# A helical minibinder against a Pseudomonadota STAS domain

## The starting design and its footprint

The target was a STAS domain-containing protein from Pseudomonadota, possibly a single domain of it: MSQMTVEDANTWHLSGELTFATVSALFAELHQRAQQTWPQTIDLRDVTHTDSAGLALLIELRRQTQNSPLVFRNLPTQMMTLANVHSVQALLI

The starting design was an 89-residue minibinder: MKKSLRKLIIKILKDIIDKLYKKGGMDDEEYEKLMKKLSDIFESVDFKKNAEEFLDFVRELYAIARKYKNPNVEFGLRLLLRLIELLIN

Co-folded model of the target and the binder:
Amino acid sequence: MSQMTVEDANTWHLSGELTFATVSALFAELHQRAQQTWPQTIDLRDVTHTDSAGLALLIELRRQTQNSPLVFRNLPTQMMTLANVHSVQALLI
Amino acid sequence: MKKSLRKLIIKILKDIIDKLYKKGGMDDEEYEKLMKKLSDIFESVDFKKNAEEFLDFVRELYAIARKYKNPNVEFGLRLLLRLIELLIN
């Protein structure tokens, strides 16, 4: 299960799982909110589990916001491990 | 950058094949065939041909996922299509 909340005008907060089970619903929710504007930052401090689909979601979000790239704050150790194993950490920082 | 993205795509495809196999979407022979095909794509040095082969591979997996009505895998495959666009471009 995953949830997204608005921390403030510039920061959104994700929690729970970023996995194959959750990324579809989360992607839809993020884009619904972004119809007005994307935040500057997405905070991941409470993401508890992730897999390669979660990693791919974050990379896609950075691709979509190339003109003012999203900043991912508090990436979980598990996510950074996945990114390092695949040598894609630069796509998230 | 493009080498790193290729590695991520391969990992995601392996994860999808594993999920479909565990859910009964393919038998042992099909699993081994798909893993071998993916390994062959990984070893190719022709990046343009790589992207076309990844797209064909995604289409094959999408058909399997649709047959077994696996919407989370179907979405994962659509996300992969967007990542493959970065390889082409």
């Amino acid at each position: 299960m995953s949830q997204m909340t608005v921390e403030d005008a510039n920061t959104w907060h994700l929690s729970g799982e970023l996995t194959f089970a959750t990324v579809s619903a989360l992607f839809a929710e993020l884009h619904q909110r972004a119809q007005q504007t994307w935040p500057q930052t997405i905070d991941l401090r409470d993401v508890t589990h992730t897999d390669s689909a979660g990693l791919a979601l974050l990379i896609e979000l950075r691709r979509q916001t190339q003109n003012s790239p999203l900043v991912f704050r508090n990436l979980p150790t598990q996510m950074m491990t996945l990114a390092n194993v695949h040598s894609v950490q630069a796509l998230l920082i | 950058m493009k080498k790193s993205l290729r590695k991520l795509i391969i990992k995601i495809l392996k994860d999808i094949i594993d999920k479909l196999y565990k859910k009964g979407g393919m038998d042992d022979e099909e699993y081994e065939k798909l893993m071998k095909k993916l390994s062959d794509i990984f070893e190719s040095v022709d990046f343009k041909k790589n992207a076309e082969e990844f797209l064909d591979f995604v289409r094959e997996l999408y058909a399997i996922a649709r047959k077994y009505k696996n919407p989370n895998v179907e979405f994962g495959l659509r996300l992969l299509l967007r990542l493959i666009e970065l390889l082409i471009n």

Its first and fourth helices lay against the target. Helix 1 ran from the target's Leu91, Ser87 and His86, past Leu55 and Ser52, to the loop residue Phe20. Helix 4 began beside Phe20 and Ala21, crossed Val23, Ser24 and Phe27, and continued over Ala56 and Leu57 to Glu60 and Arg63.

All structures and binding effects described here were computed, and only experiments could confirm them. Each design was compared with the best one so far, called the reference. Substitutions always refer to the binder.

## Helix 1 near Leu55 and His86

With Leu8Lys/Arg82Asn, predicted binding went down. Leu8 had rested against the target's Leu55 and His86, while Arg82, on helix 4, had touched Glu60 and lay near the like-charged Arg63. The variant could not be placed reliably on the target. It added a charge at a hydrophobic contact and removed one at a charged site, and the two effects could not be separated.

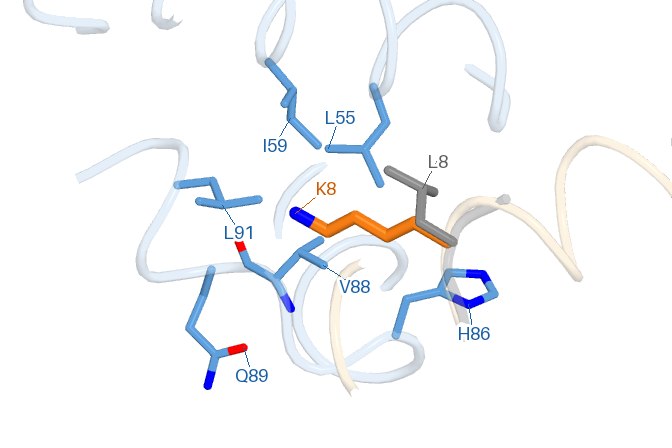
Leu8Lys overlaid on the earlier pose near target Leu55 and His86, with the old side chain gray, the new one orange and target residues blue. Each close-up shows one of several predicted models, with close polar atoms joined by dashes; the text goes by what most predictions agree on, which may be fewer bonds.

When Leu8Arg was made alone, binding was predicted to fall. Again no dependable pose emerged. A charged group is costly to shield from water, so the surface by the target's Leu55 and His86 probably suited leucine better than either arginine or lysine.

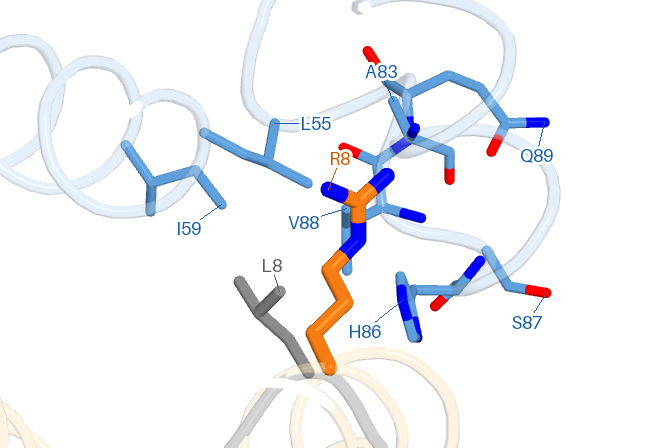
Leu8Arg overlaid on the earlier pose near target Leu55, Ile59 and His86.

## Helix 4 from Phe20 to Glu60

For Asn72His/Phe75His, the expected consequence was weaker binding. Asn72 had sat against the target's Phe20 and Ala21, and Phe75 had covered Val23, Ser24 and Phe27. The variant's placement was uncertain. Histidine's smaller, polar ring may have been a poor replacement for phenylalanine on this mostly nonpolar patch, though either substitution could have been responsible.

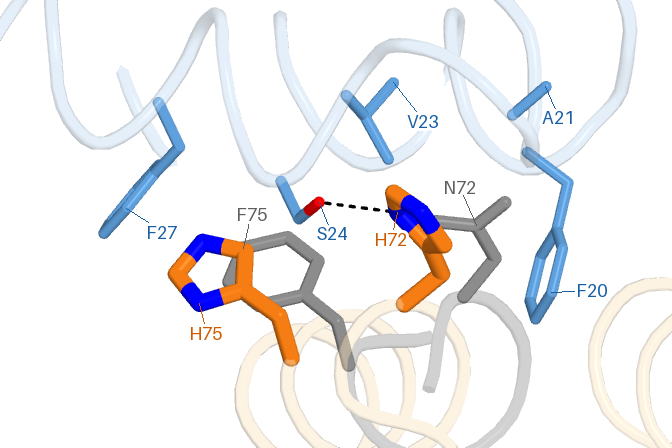
Asn72His/Phe75His beside target Phe20, Ala21, Val23, Ser24 and Phe27.

The Leu79Ile design was modelled to bind more weakly than the reference. Leu79 had fitted against the target's Ala56, Leu57 and Glu60, whereas the variant had no trustworthy pose. Isoleucine is similarly hydrophobic but branches next to the backbone, which suggested that shape mattered here.

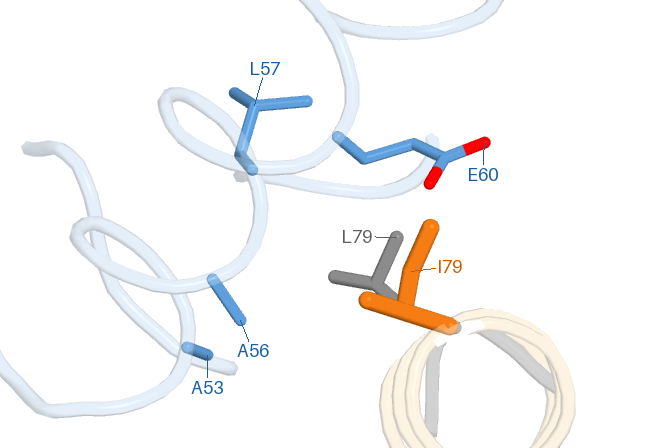
Leu79Ile beside target Ala53, Ala56, Leu57 and Glu60.

## Helix 1 around Ser52 and Phe20

With Ile12Lys, predicted binding dropped. Ile12 had lain against the target's Ser52, and the lysine variant gave no reliable arrangement. Although serine is polar, it sat among small or hydrophobic residues such as Ala53, Leu55 and Ala56, likely a poor setting for a charge.

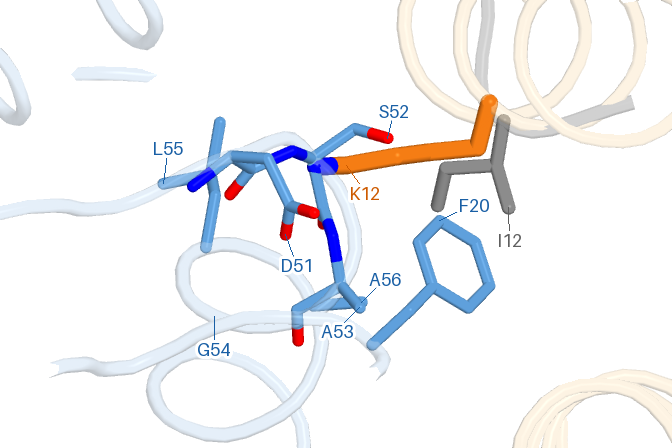
Ile12Lys overlaid on the earlier pose near target Ser52, Ala53, Leu55 and Ala56.

When Asp15Met was introduced, computed binding rose, and this design became the reference. Asp15 had hydrogen-bonded to the target's Ser52. Methionine instead reached Phe20 and Asp51, while the binder's Leu8 lost touch with Leu55. Covering an aromatic ring and removing a negative charge near Asp51 plausibly outweighed the lost hydrogen bond.

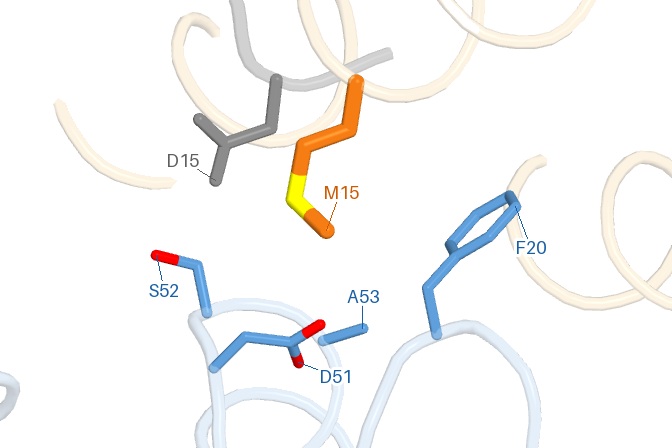
Asp15Met beside target Phe20, Asp51 and Ser52.

For Ile16Val, the prediction was improved binding, and the substitution was carried forward with Met15. Both isoleucine and valine leaned on the target's Phe20, so the contacts did not explain the gain. The shorter side chain may simply have accommodated the ring more easily.

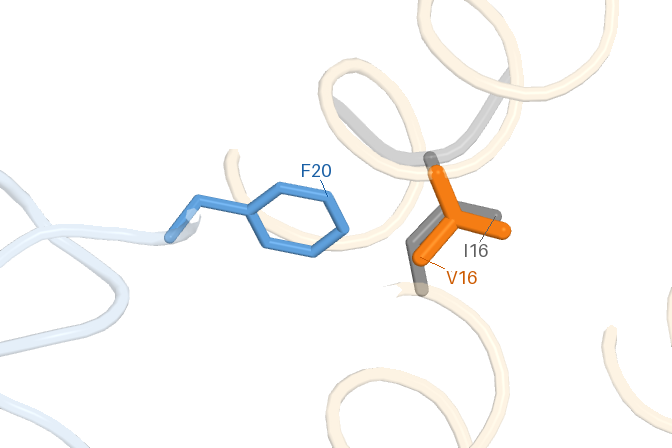
Ile16Val beside target Phe20.

## The surface around Phe20 and Phe27

The Phe75Tyr design was predicted to bind far more weakly than the reference. Phe75 by then contacted the target's Leu57 as well as Val23, Ser24 and Phe27, and the tyrosine variant could not be positioned with confidence. The only addition was a hydroxyl, suggesting that the site lacked either room or a hydrogen-bonding partner for it.

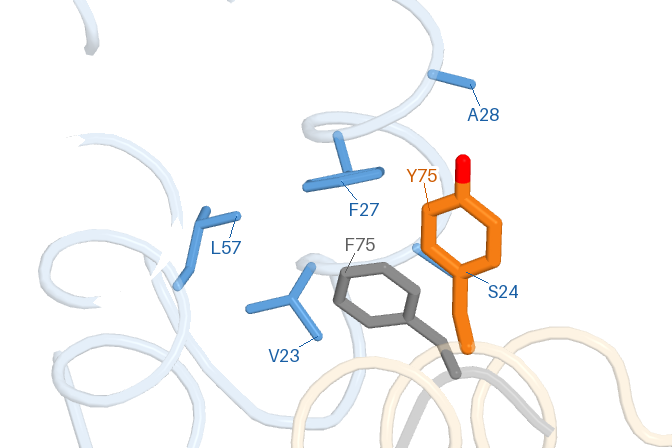
Phe75Tyr beside target Val23, Ser24, Phe27 and Leu57.

With Met15Val/Phe75Ile, predicted binding fell sharply. Met15 had extended to the target's Phe20 and Asp51, and Phe75 had occupied the patch by Phe27. The variant's pose was unresolved. Both replacements were hydrophobic but shorter and branched near the backbone, so lost reach or shape was a plausible cause, at either position or both.

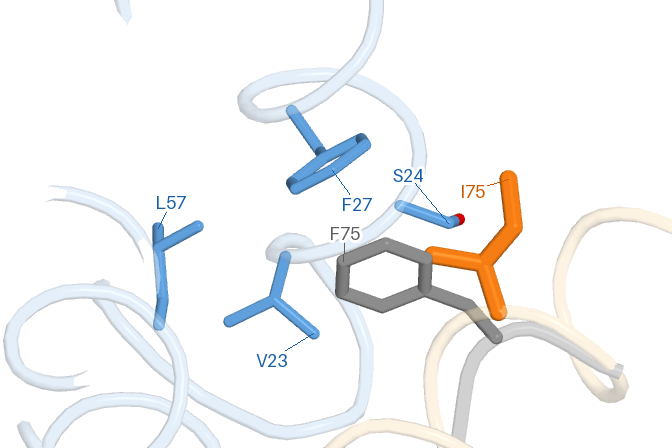
Phe75Ile beside target Val23, Ser24, Phe27 and Leu57.

When Asn72His was made by itself, computed binding declined steeply. Histidine kept asparagine's contacts with the target's Phe20 and Ala21 and even added a hydrogen bond to the Ala21 backbone. The contacts therefore did not account for the loss, and an extra hydrogen bond proved no guarantee of a better design.

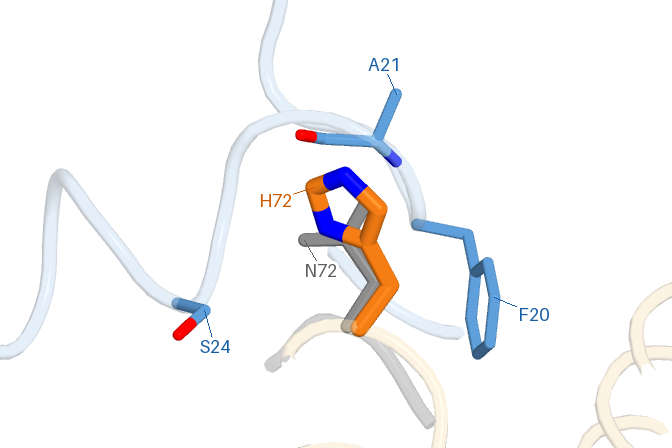
Asn72His beside target Phe20, Ala21 and Ser24.

For Lys11Met/Leu83His, the expected result was much worse binding. In the reference, Lys11 lay against the target's Ser52, while Leu83 only grazed Ala56 and Ile59. No credible pose was found for the variant. A polar ring facing those nonpolar residues may have been unfavorable, but losing the lysine could also have mattered.

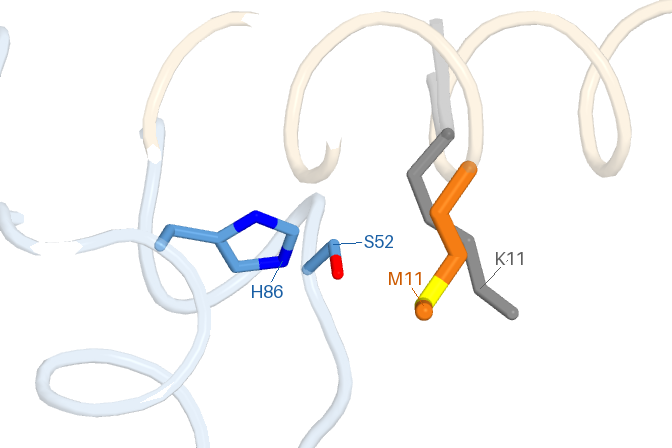
Lys11Met overlaid on the earlier pose near target Ser52 and His86.

The Val16Ile/Val73Ala design was modelled to bind far less strongly than the reference. Position 16 still pressed on the target's Phe20 and position 73 still only brushed it, while the binder's Lys11 lost its contact with Ser52. These small shifts hardly explained so large a drop. Restoring isoleucine undid an earlier gain, and alanine may have left the packing near Phe20 looser.

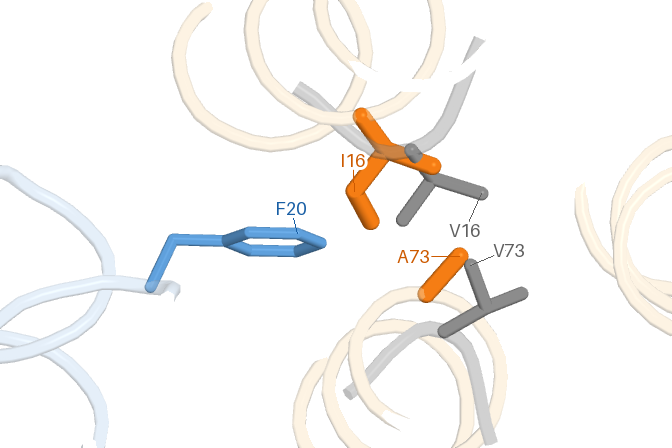
Val16Ile/Val73Ala beside target Phe20.

With Asn72Asp/Gly76Val, predicted binding rose sharply, and the pair entered the reference. Gly76 had scarcely met the target's Phe20, whereas valine packed against it. Asp72 only skimmed Phe20, Ala21 and Ser24, where asparagine had made firmer contact with the first two.

The interface also shifted elsewhere. The binder's Val73 engaged Phe20, Leu8 moved from Ser52 back to Leu55, Lys11 left Ser52, and Leu79 took over the Leu57 contact from Phe75. Filling the space beside Phe20 was an attractive explanation, and glycine is also a poor helix former, but neither substitution was tested alone.

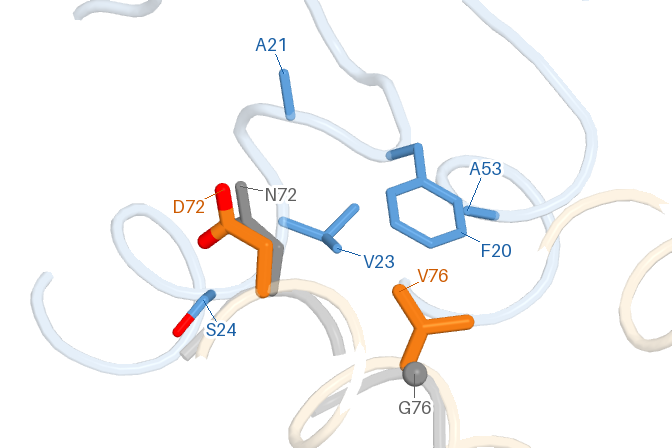
Asn72Asp/Gly76Val beside target Phe20, Ala21 and Ser24.

## The edge at Ile59, Glu60 and Arg63

When Arg82Asp/Leu87Met was made, computed binding went up, and both substitutions were kept. In the reference, Arg82 had formed a salt bridge with the target's Glu60 while sitting close to Arg63. Aspartate reversed the arrangement, pairing with Arg63 and lying against the like-charged Glu60. The binder's position 87 made no lasting target contact as either residue, and its Leu5 gained a contact with the target's Leu91. The new charge pairing may have been the better one, although an indirect effect of methionine remained possible.

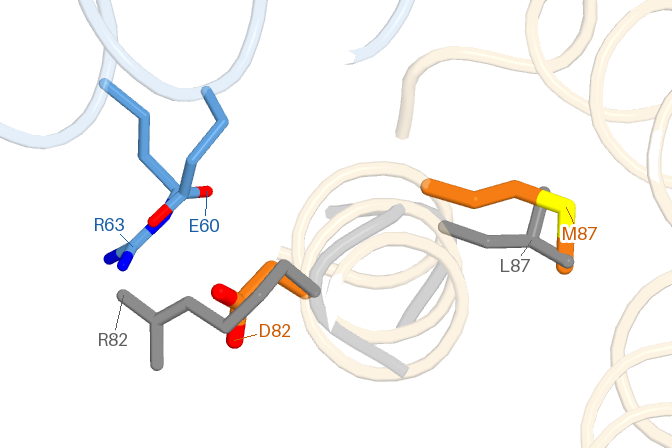
Arg82Asp/Leu87Met with target Glu60 and Arg63.

For Leu86Phe, predicted binding held about level, and the reference was unchanged. The binder's Leu86 had lightly touched the target's Ile59 and Leu91, whereas phenylalanine lay against Arg63. The binder's Leu8 gained Ala56, and Leu83 exchanged Ile59 for Ala56 and Glu60, but the salt bridge from Asp82 to Arg63 disappeared. The gains and losses may have cancelled.

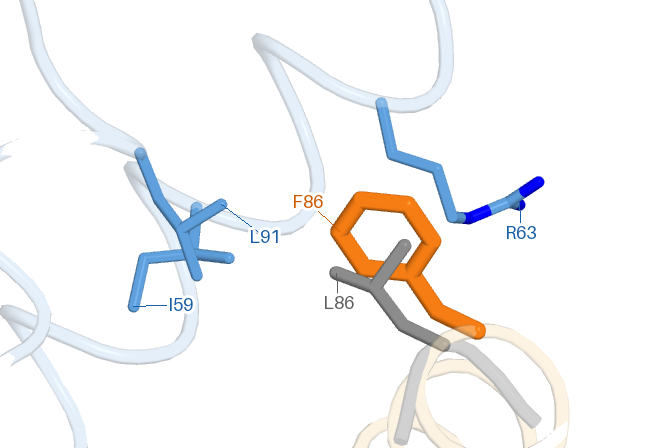
Leu86Phe beside target Ile59, Arg63 and Leu91.

The Ile12Leu/Leu86Phe design was modelled to bind about as strongly as the reference and was not adopted. Leu12 kept isoleucine's contact with the target's Ser52 and added Ala53 and Ala56. Phe86 now settled against Ile59, Arg63 and Leu91. The binder's Leu8 also reached Ala56, while Leu79 lost Leu57. Broader contact thus brought no clear predicted benefit, though both positions appeared to tolerate these hydrophobic alternatives.

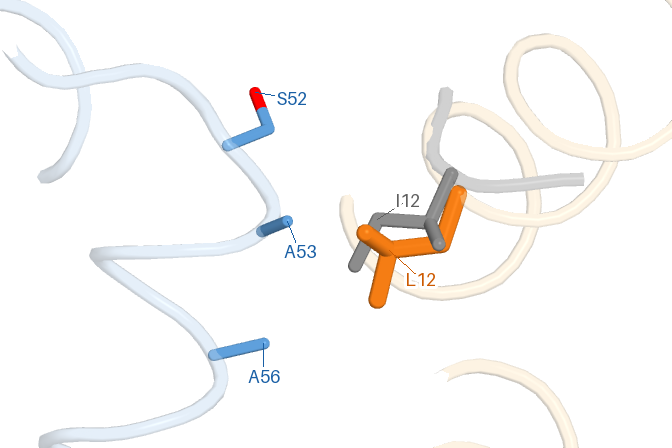
Ile12Leu beside target Ser52, Ala53 and Ala56.

## The resulting interface

The best design overall carried Asp15Met/Ile16Val/Asn72Asp/Gly76Val/Arg82Asp/Leu87Met. It was predicted to bind far better than the starting design, and its interface was modelled with confidence.

Its sequence was: MKKSLRKLIIKILKMVIDKLYKKGGMDDEEYEKLMKKLSDIFESVDFKKNAEEFLDFVRELYAIARKYKNPDVEFVLRLLLDLIELMIN

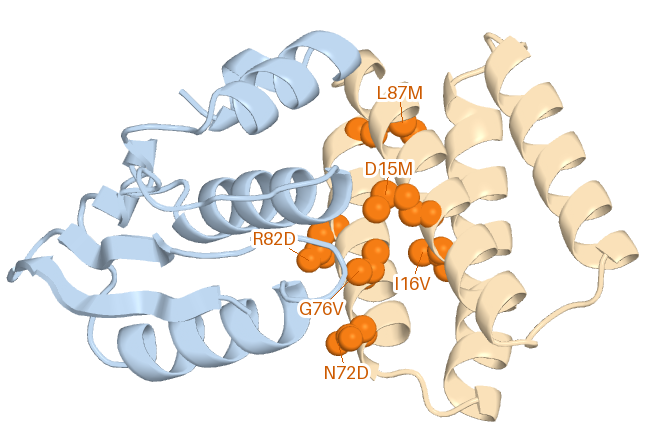
The whole final complex, with the target pale blue, the binder pale orange and side chains that differ from the start as orange spheres.

## What the predictions favored

Above all, the predictions favored close hydrophobic packing around the target's Phe20, supplied by the binder's Met15, Val16, Val73 and Val76, with Lys19 alongside. Methionine was preferred to aspartate at position 15, and valine to isoleucine at 16. Val76 was favored together with Asp72, whereas histidine at 72 was strongly disfavored.

On helix 4, position 75 called for phenylalanine against the target's Val23, Ser24 and Phe27, and every design that replaced it fared worse. Position 79 preferred leucine to isoleucine over Ala56, Leu57 and Glu60. Asp82, paired with Arg63, was favored in the company of Met87, and Leu83 covered Ile59. Extra bulk at binder position 86 offered no clear advantage.

On helix 1, the predictions favored leucine at position 8 against the target's Leu55 and His86, and isoleucine or possibly leucine at 12 against Ser52. Beside these, the binder's Ser4 and Lys7 hydrogen-bonded to the backbone of the target's Ser87 and Val85, respectively, Leu5 met Leu91, and Lys11 lay on His86, although none of those contacts was tested in isolation. The main things to avoid were positive charge at positions 8 and 12, polar rings at 72 and 75, and the assumption that one hydrophobic shape could stand in for another.